Client: The target is acylphosphatase from Bacillaceae: MKYVRIHVRGRVQGVGFRFFTQQLAMEHHVFGWVRNEDDGSVLIEATADDQDMKNFITQIKQGPSRFAKVQEADVTKLKGDPGFTSFGIKG

The starting antibody Fv, numbered sequentially along each chain, is: VH: EVQLVESGGGLVQPGGSLRLSCATSGYIYGDIIFHWMRQAPGKGLEWVAGIAPGDDATSYADSVKGRFTISVDKSKNTLYLQMNSLRAEDTAVYYCARIYYRGSWYTAELNEVWGQGTLVTVSS VL: DIQMTQSPSSLSASVGDRVTITCRASQDIGFSLNWYQQKPGKAPKLLIYYASNLQSGVPSRFSGSGSGTDYTLTISSLQPEDFATYYCQQFKSDADTFGAGTKVEIK

The predicted pose of the binder on its target:
Amino acid sequence: MKYVRIHVRGRVQGVGFRFFTQQLAMEHHVFGWVRNEDDGSVLIEATADDQDMKNFITQIKQGPSRFAKVQEADVTKLKGDPGFTSFGIKG
Amino acid sequence: EVQLVESGGGLVQPGGSLRLSCATSGYIYGDIIFHWMRQAPGKGLEWVAGIAPGDDATSYADSVKGRFTISVDKSKNTLYLQMNSLRAEDTAVYYCARIYYRGSWYTAELNEVWGQGTLVTVSS
Amino acid sequence: DIQMTQSPSSLSASVGDRVTITCRASQDIGFSLNWYQQKPGKAPKLLIYYASNLQSGVPSRFSGSGSGTDYTLTISSLQPEDFATYYCQQFKSDADTFGAGTKVEIK
Repeated sequence: MKYVRIHVRGRVQGVGFRFFTQQLAMEHHVFGWVRNEDDGSVLIEATADDQDMKNFITQIKQGPSRFAKVQEADVTKLKGDPGFTSFGIKG
Repeated sequence: EVQLVESGGGLVQPGGSLRLSCATSGYIYGDIIFHWMRQAPGKGLEWVAGIAPGDDATSYADSVKGRFTISVDKSKNTLYLQMNSLRAEDTAVYYCARIYYRGSWYTAELNEVWGQGTLVTVSS
Repeated sequence: DIQMTQSPSSLSASVGDRVTITCRASQDIGFSLNWYQQKPGKAPKLLIYYASNLQSGVPSRFSGSGSGTDYTLTISSLQPEDFATYYCQQFKSDADTFGAGTKVEIK
């Protein structure tokens, strides 16, 4: 089980990126949440098995469309088990 | 239900200009993308242009780049397509479409609505 | 650009038949694919988004599957109102592209 924080920068607010992230998480059995930040970035906390997490991060970096352009995705490994059981949009 | 109504179509000579309008009754806040699509008589669908109103990011099909401009007037809830240097191959029914993305902790929702279309005929 | 190859270009089927329409992308588009229905004289209507999700108000006889490069739209039991042209659309790349369409005729 991997537990990570992903801080996504680029043209990622107002363009359906959080919806894409939630759909992608469901397809890859990723649990956690995604949120818009006041500085225009998007923050993700996620848990998944190793391969599912790798696939999820790869797809996040690619983005869903021309309007959701990911310029930077900083991944930080976190310790512990947050106990996520679904993937939600937090704000 | 959100409704989109296109207007501004008509007959125009090659080299001419035309502005299409798409009035929307729905939100232009949040995660929204607008598109123009077209369909030549008896042919398939073609994407023309898209806009994300939040930061006015735009994108265009290669066939119209430099000739067409997509824009949104948020105060009028209206999407526009300015078409310049029109060619015979631009003859089509033009549709506007709105995609609204909504999700919450337990649900994800996509709402996509198309207008009825407006005919543009480019002919001598 | 990503090309979408749609098959067949047309088909005829009877009410109650299972109908399958396919799209192949020229490169990996993941799940970034929609299916549309268009009836004569009408605007297209979204059926399936993100490859497999049924849009609200669409009958459950429609389903979508696939990922990567190969995608399928299935109508489990064809109804008279399903006479239409069906299009796939990818939205992964810098420009959206549609398949050429599949015309479904009811016999």

Consultant: All structures and binding effects here are predictions from modelled interfaces, not measurements.

Client: Heavy T58 only grazes target F67. Will the target be bound less tightly after heavy T58M?

Consultant: No, about equally tightly in the prediction, so the parent, our best design so far, stays. Methionine also just grazes F67, apparently gaining nothing from its length.

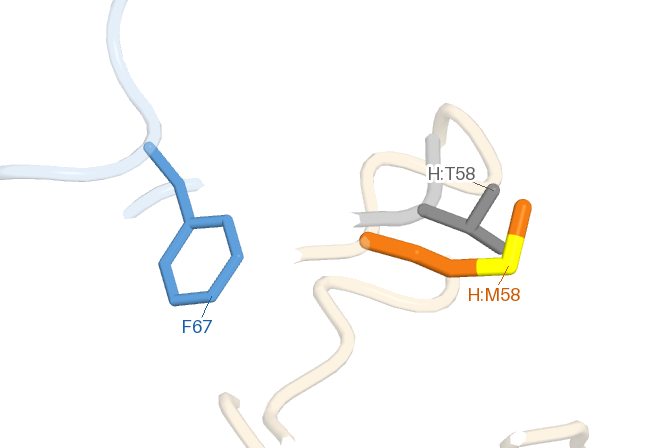
Heavy T58M near target F67, with the old side chain gray, the new one orange and the target blue. In every panel, a dashed line is a polar contact in that particular model; only those that persist from model to model count as bonds in the text.

Client: Heavy S104 makes a backbone hydrogen bond to target Q22, and heavy A108 rests on target F19. Briefly: heavy S104R+A108Y and binding?

Consultant: The pair is predicted to impair it. Tyrosine still meets F19, but arginine drops the Q22 bond and merely brushes target I89. Heavy D31 also loses its hydrogen bond to target G16. Those losses may explain the decline, though neither substitution can be singled out.

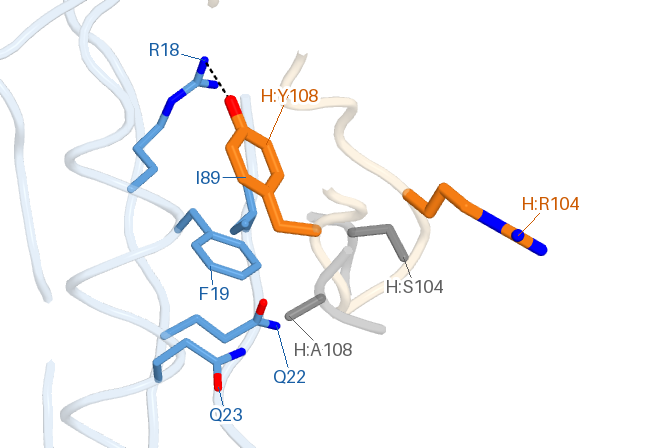
Heavy S104R+A108Y with target R18, F19, Q22, Q23 and I89.

Client: Heavy Y106 has no consistent target contact. If heavy Y106R were made, would binding suffer?

Consultant: No, it is expected to hold steady. Arginine finds no lasting partner either, which probably explains the tolerance.

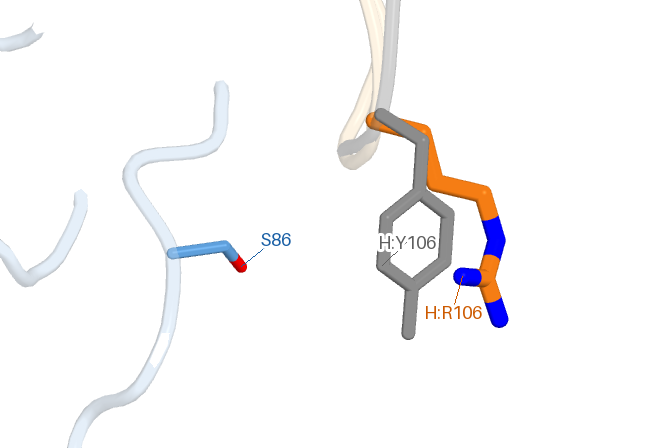
Heavy Y106R with target S86.

Client: Heavy R102, in CDR-H3, skims target F19. Is heavy R102Y an upgrade?

Consultant: Yes, a predicted upgrade, and this variant becomes the parent. Tyrosine also only skims F19, so local contacts don't explain the gain. Elsewhere, heavy D55 acquires a salt bridge with target R11, possibly an indirect effect.

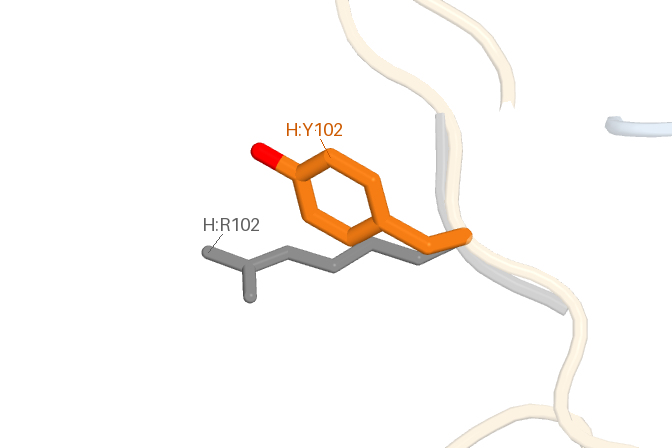
Heavy R102Y, with no target residue near enough to draw.

Client: Next door, heavy G103 lightly touches target I89. Assuming the heavy G103D variant were built, would it beat the parent?

Consultant: Probably not; it is predicted to fall short. Aspartate forms a salt bridge with target R18, and hydrogen bonds appear elsewhere to target Q22 and Q23, but heavy W105 comes off target G88. The loop may need glycine's flexibility to seat that tryptophan.

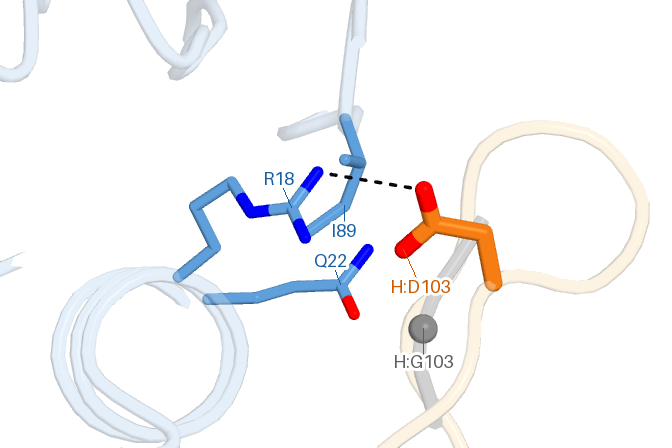
Heavy G103D with target R18, Q22 and I89.

Client: Heavy G50 grazes target F67, and light D94 grazes target R66 and K69. Will the target be bound less tightly after heavy G50L + light D94E?

Consultant: Yes, far less tightly, by prediction. The variant cannot be placed reliably on the target, so its contacts are unknown. Leucine may crowd a space that suits glycine, but either substitution could be responsible.

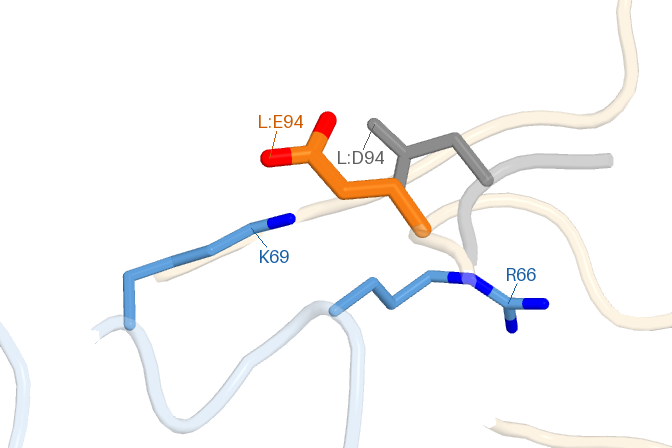
Light D94E, laid onto the parent's pose, with target R66 and K69.

Client: Heavy D55, in CDR-H2, lies against target R11 and makes that salt bridge. Briefly: heavy D55V and binding?

Consultant: It improves predicted binding and is carried forward. Valine gives up the bridge but packs against both R11 and target V15, suggesting that nonpolar contact matters more here than charge. Heavy H35 gains a hydrogen bond to target R66 and heavy A57 reaches target F67, while heavy W47 leaves R66.

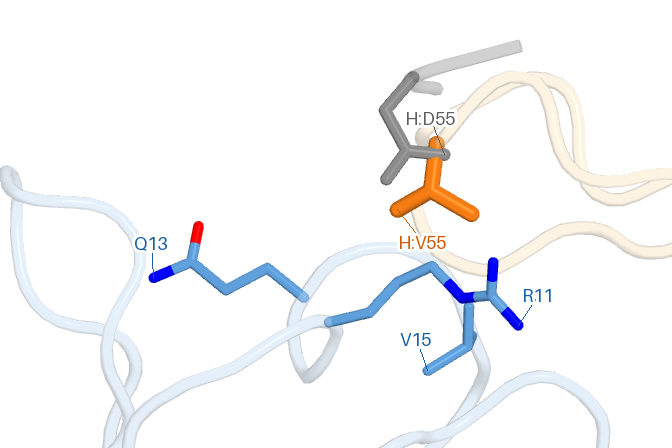
Heavy D55V with target R11, Q13 and V15.

Client: Heavy G54 makes no stable target contact. If heavy G54S were made, would binding suffer?

Consultant: No, modelled binding holds steady, and the parent stays. Serine settles against target G14, apparently too small an addition to matter.

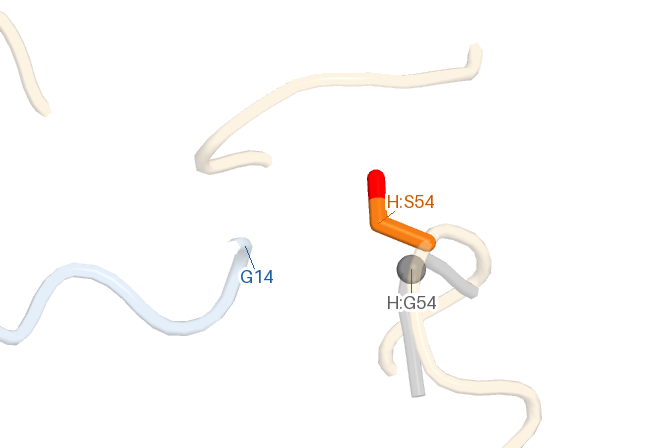
Heavy G54S with target G14.

Client: Heavy D31, in CDR-H1, sits against target G14 and G16, hydrogen-bonds to the G16 backbone and forms a salt bridge with target R18. Is heavy D31T an upgrade?

Consultant: No, a predicted downgrade. Threonine contacts target G14 and V15 but makes neither polar interaction, and a backbone bond between heavy S104 and target I89 disappears. A new hydrogen bond from light S52 to target E27 doesn't compensate. This site likely favors a carboxylate, which can engage both backbone and arginine.

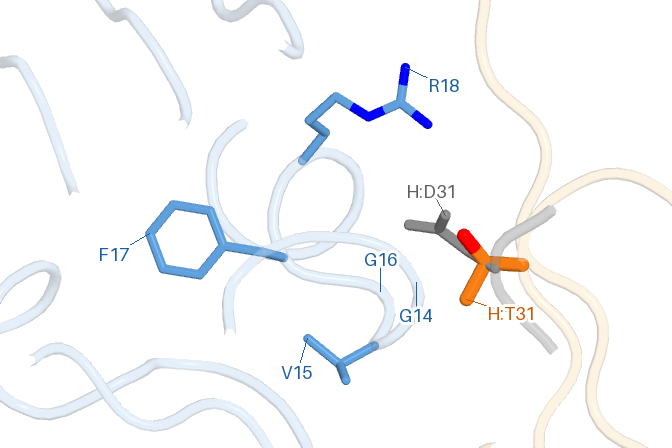
Heavy D31T with target G14 through R18.

Client: Heavy I51 brushes target F67, while heavy L110 leans on target F19. Assuming the heavy I51E+L110F variant were built, would it beat the parent?

Consultant: Probably not; its computed binding falls short. The new residues make much the same contacts, leaving the decline unexplained. Glutamate might disturb the antibody's own hydrophobic packing, but the two effects aren't separated.

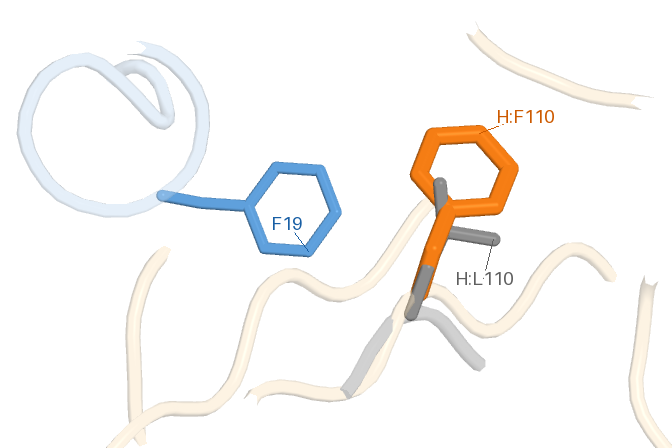
Heavy L110F with target F19.

Client: Light F91, in CDR-L3, packs against target F20 and R66. Will the target be bound less tightly after light F91Y?

Consultant: No, about equally tightly in the model, so the parent stands. The ring keeps both contacts, and the hydroxyl seems to add little.

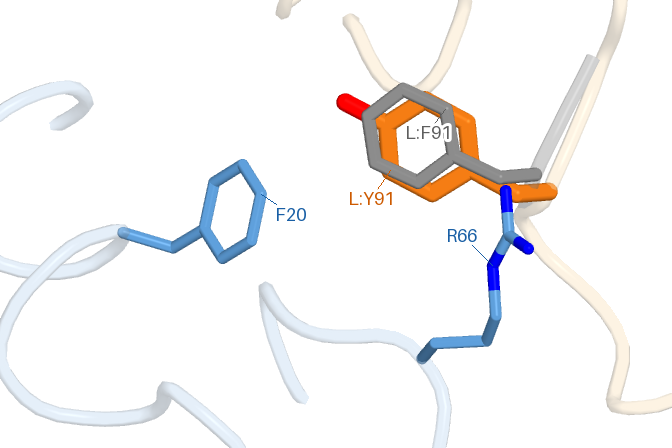
Light F91Y with target F20 and R66.

Client: Back to heavy A108, which rests on target F19. Briefly: heavy A108Q and binding?

Consultant: Essentially no predicted effect, so alanine stays. Glutamine touches target F19 and Q22, and heavy D31 gains a hydrogen bond to the target's V15 backbone. The cost of ordering a flexible side chain may offset those additions.

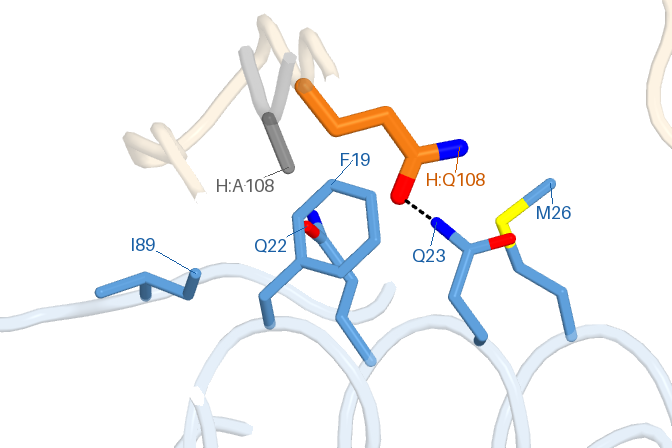
Heavy A108Q with target F19, Q22, Q23, M26 and I89.

Client: Heavy G30 just reaches target G14. Assuming the heavy G30L variant were built, would it beat the parent?

Consultant: Probably not; it is expected to fall short. Leucine packs against G14, and heavy D31 again gains the bond to target V15, so contacts don't explain the loss. Perhaps CDR-H1 prefers a backbone shape that comes easily to glycine.

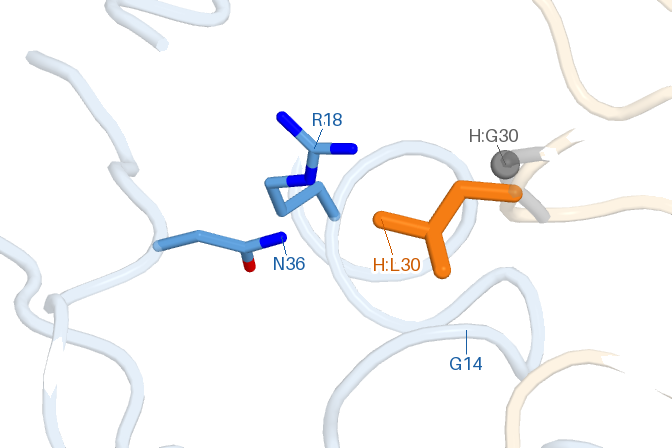
Heavy G30L with target G14, R18 and N36.

Client: Heavy A57 contacts target R11 and F67, while light S93 has no regular partner on the target. Is heavy A57V + light S93G an upgrade?

Consultant: Yes, a computed upgrade, and both join the parent. Valine keeps R11 and F67, while light G93 and D94 make backbone hydrogen bonds to target R66. Heavy H35 trades its R66 bond for packing on F67, and light F31 meets target Q59. Valine may fill space better and glycine may let CDR-L3 turn toward R66, but neither can take sole credit.

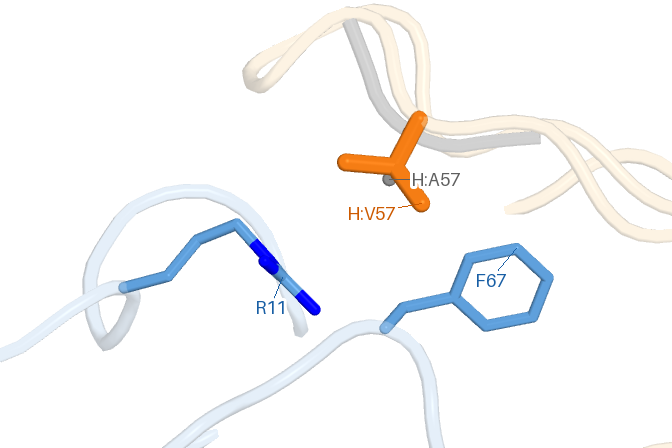
Heavy A57V with target R11 and F67.

Client: Light G93 now has that backbone bond to target R66. If light G93L were made, would binding suffer?

Consultant: Yes, predicted binding would suffer. Leucine hardly touches R66, and light K92 loses its hydrogen bond to target Q62. A bulky residue probably hinders the loop shape supporting both bonds.

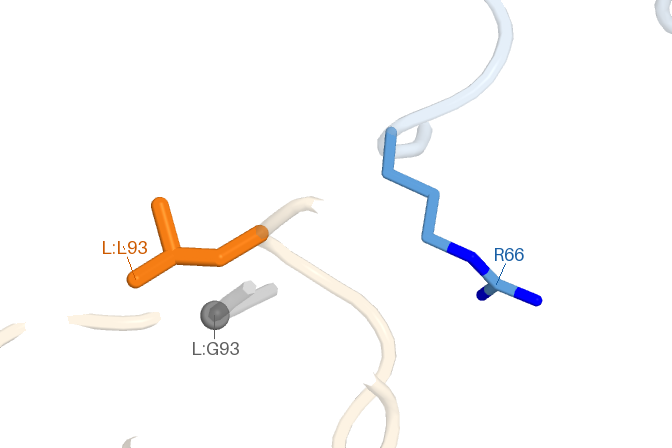
Light G93L with target R66.

Client: Heavy D31 still engages target G14, G16 and R18. Will the target be bound less tightly after heavy D31S?

Consultant: Yes, far less tightly, the predictions say. Serine keeps only the G14 packing. Heavy S104 also loses its backbone bond to target I89, and light F31 leaves target Q59. As with threonine, a hydroxyl seems a poor substitute for the carboxylate.

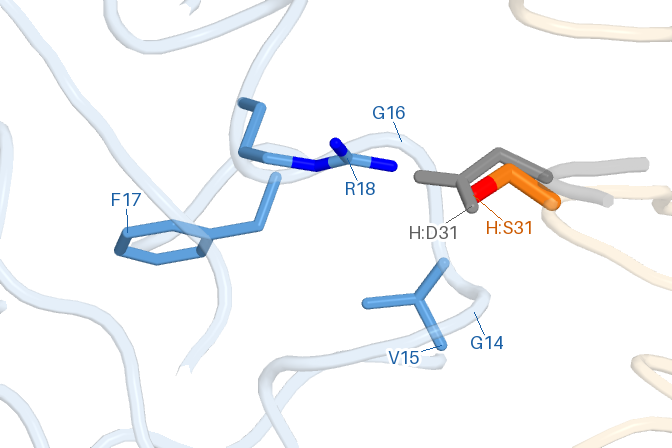
Heavy D31S with target G14 through R18.

Client: Which design comes out best overall?

Consultant: The one carrying heavy D55V+A57V+R102Y and light S93G. Its interface is modelled with confidence, and it is predicted to bind far better than the start: VH: EVQLVESGGGLVQPGGSLRLSCATSGYIYGDIIFHWMRQAPGKGLEWVAGIAPGVDVTSYADSVKGRFTISVDKSKNTLYLQMNSLRAEDTAVYYCARIYYYGSWYTAELNEVWGQGTLVTVSS VL: DIQMTQSPSSLSASVGDRVTITCRASQDIGFSLNWYQQKPGKAPKLLIYYASNLQSGVPSRFSGSGSGTDYTLTISSLQPEDFATYYCQQFKGDADTFGAGTKVEIK

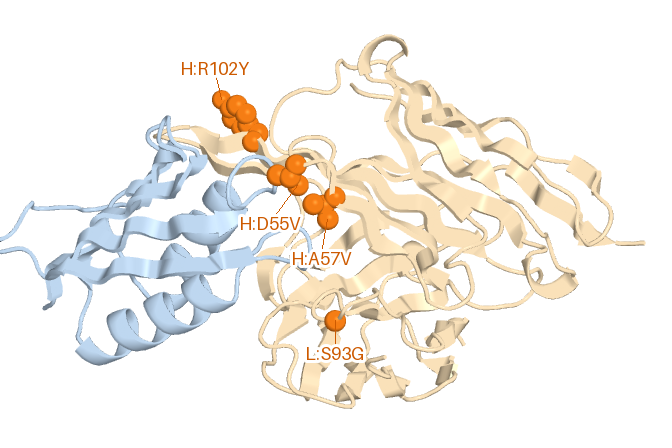
The final complex, with the target pale blue, the binder pale orange and side chains that differ from the start as orange spheres.

Client: What does this target want from a binder?

Consultant: The predictions favor aspartate at heavy 31, facing the target's G16 backbone and R18. They favor compact nonpolar side chains in CDR-H2: valine at heavy 55 against target R11 and V15, and possibly at heavy 57 against R11 and F67. Target R66 is held by the CDR-L3 backbone, with glycine preferred to leucine at light 93, and by a salt bridge from light D96.

Aromatic and other nonpolar residues supply much of the remaining modelled interface. Heavy Y101, A108 and L110 and light Y49 and Y50 surround target F19. Heavy W105 lies on target W33, G88 and K90, and joins heavy S104 in backbone bonds to target I89. Tyrosine is favored over arginine at heavy 102, for unclear reasons.

The predictions argue against trading heavy D31 for a small hydroxyl residue, or putting bulk or charge in place of heavy G30, heavy G103 or light G93. Extra contacts alone are a poor guide: one variant gains a salt bridge and is predicted to bind worse, while another gives one up and is predicted to bind better.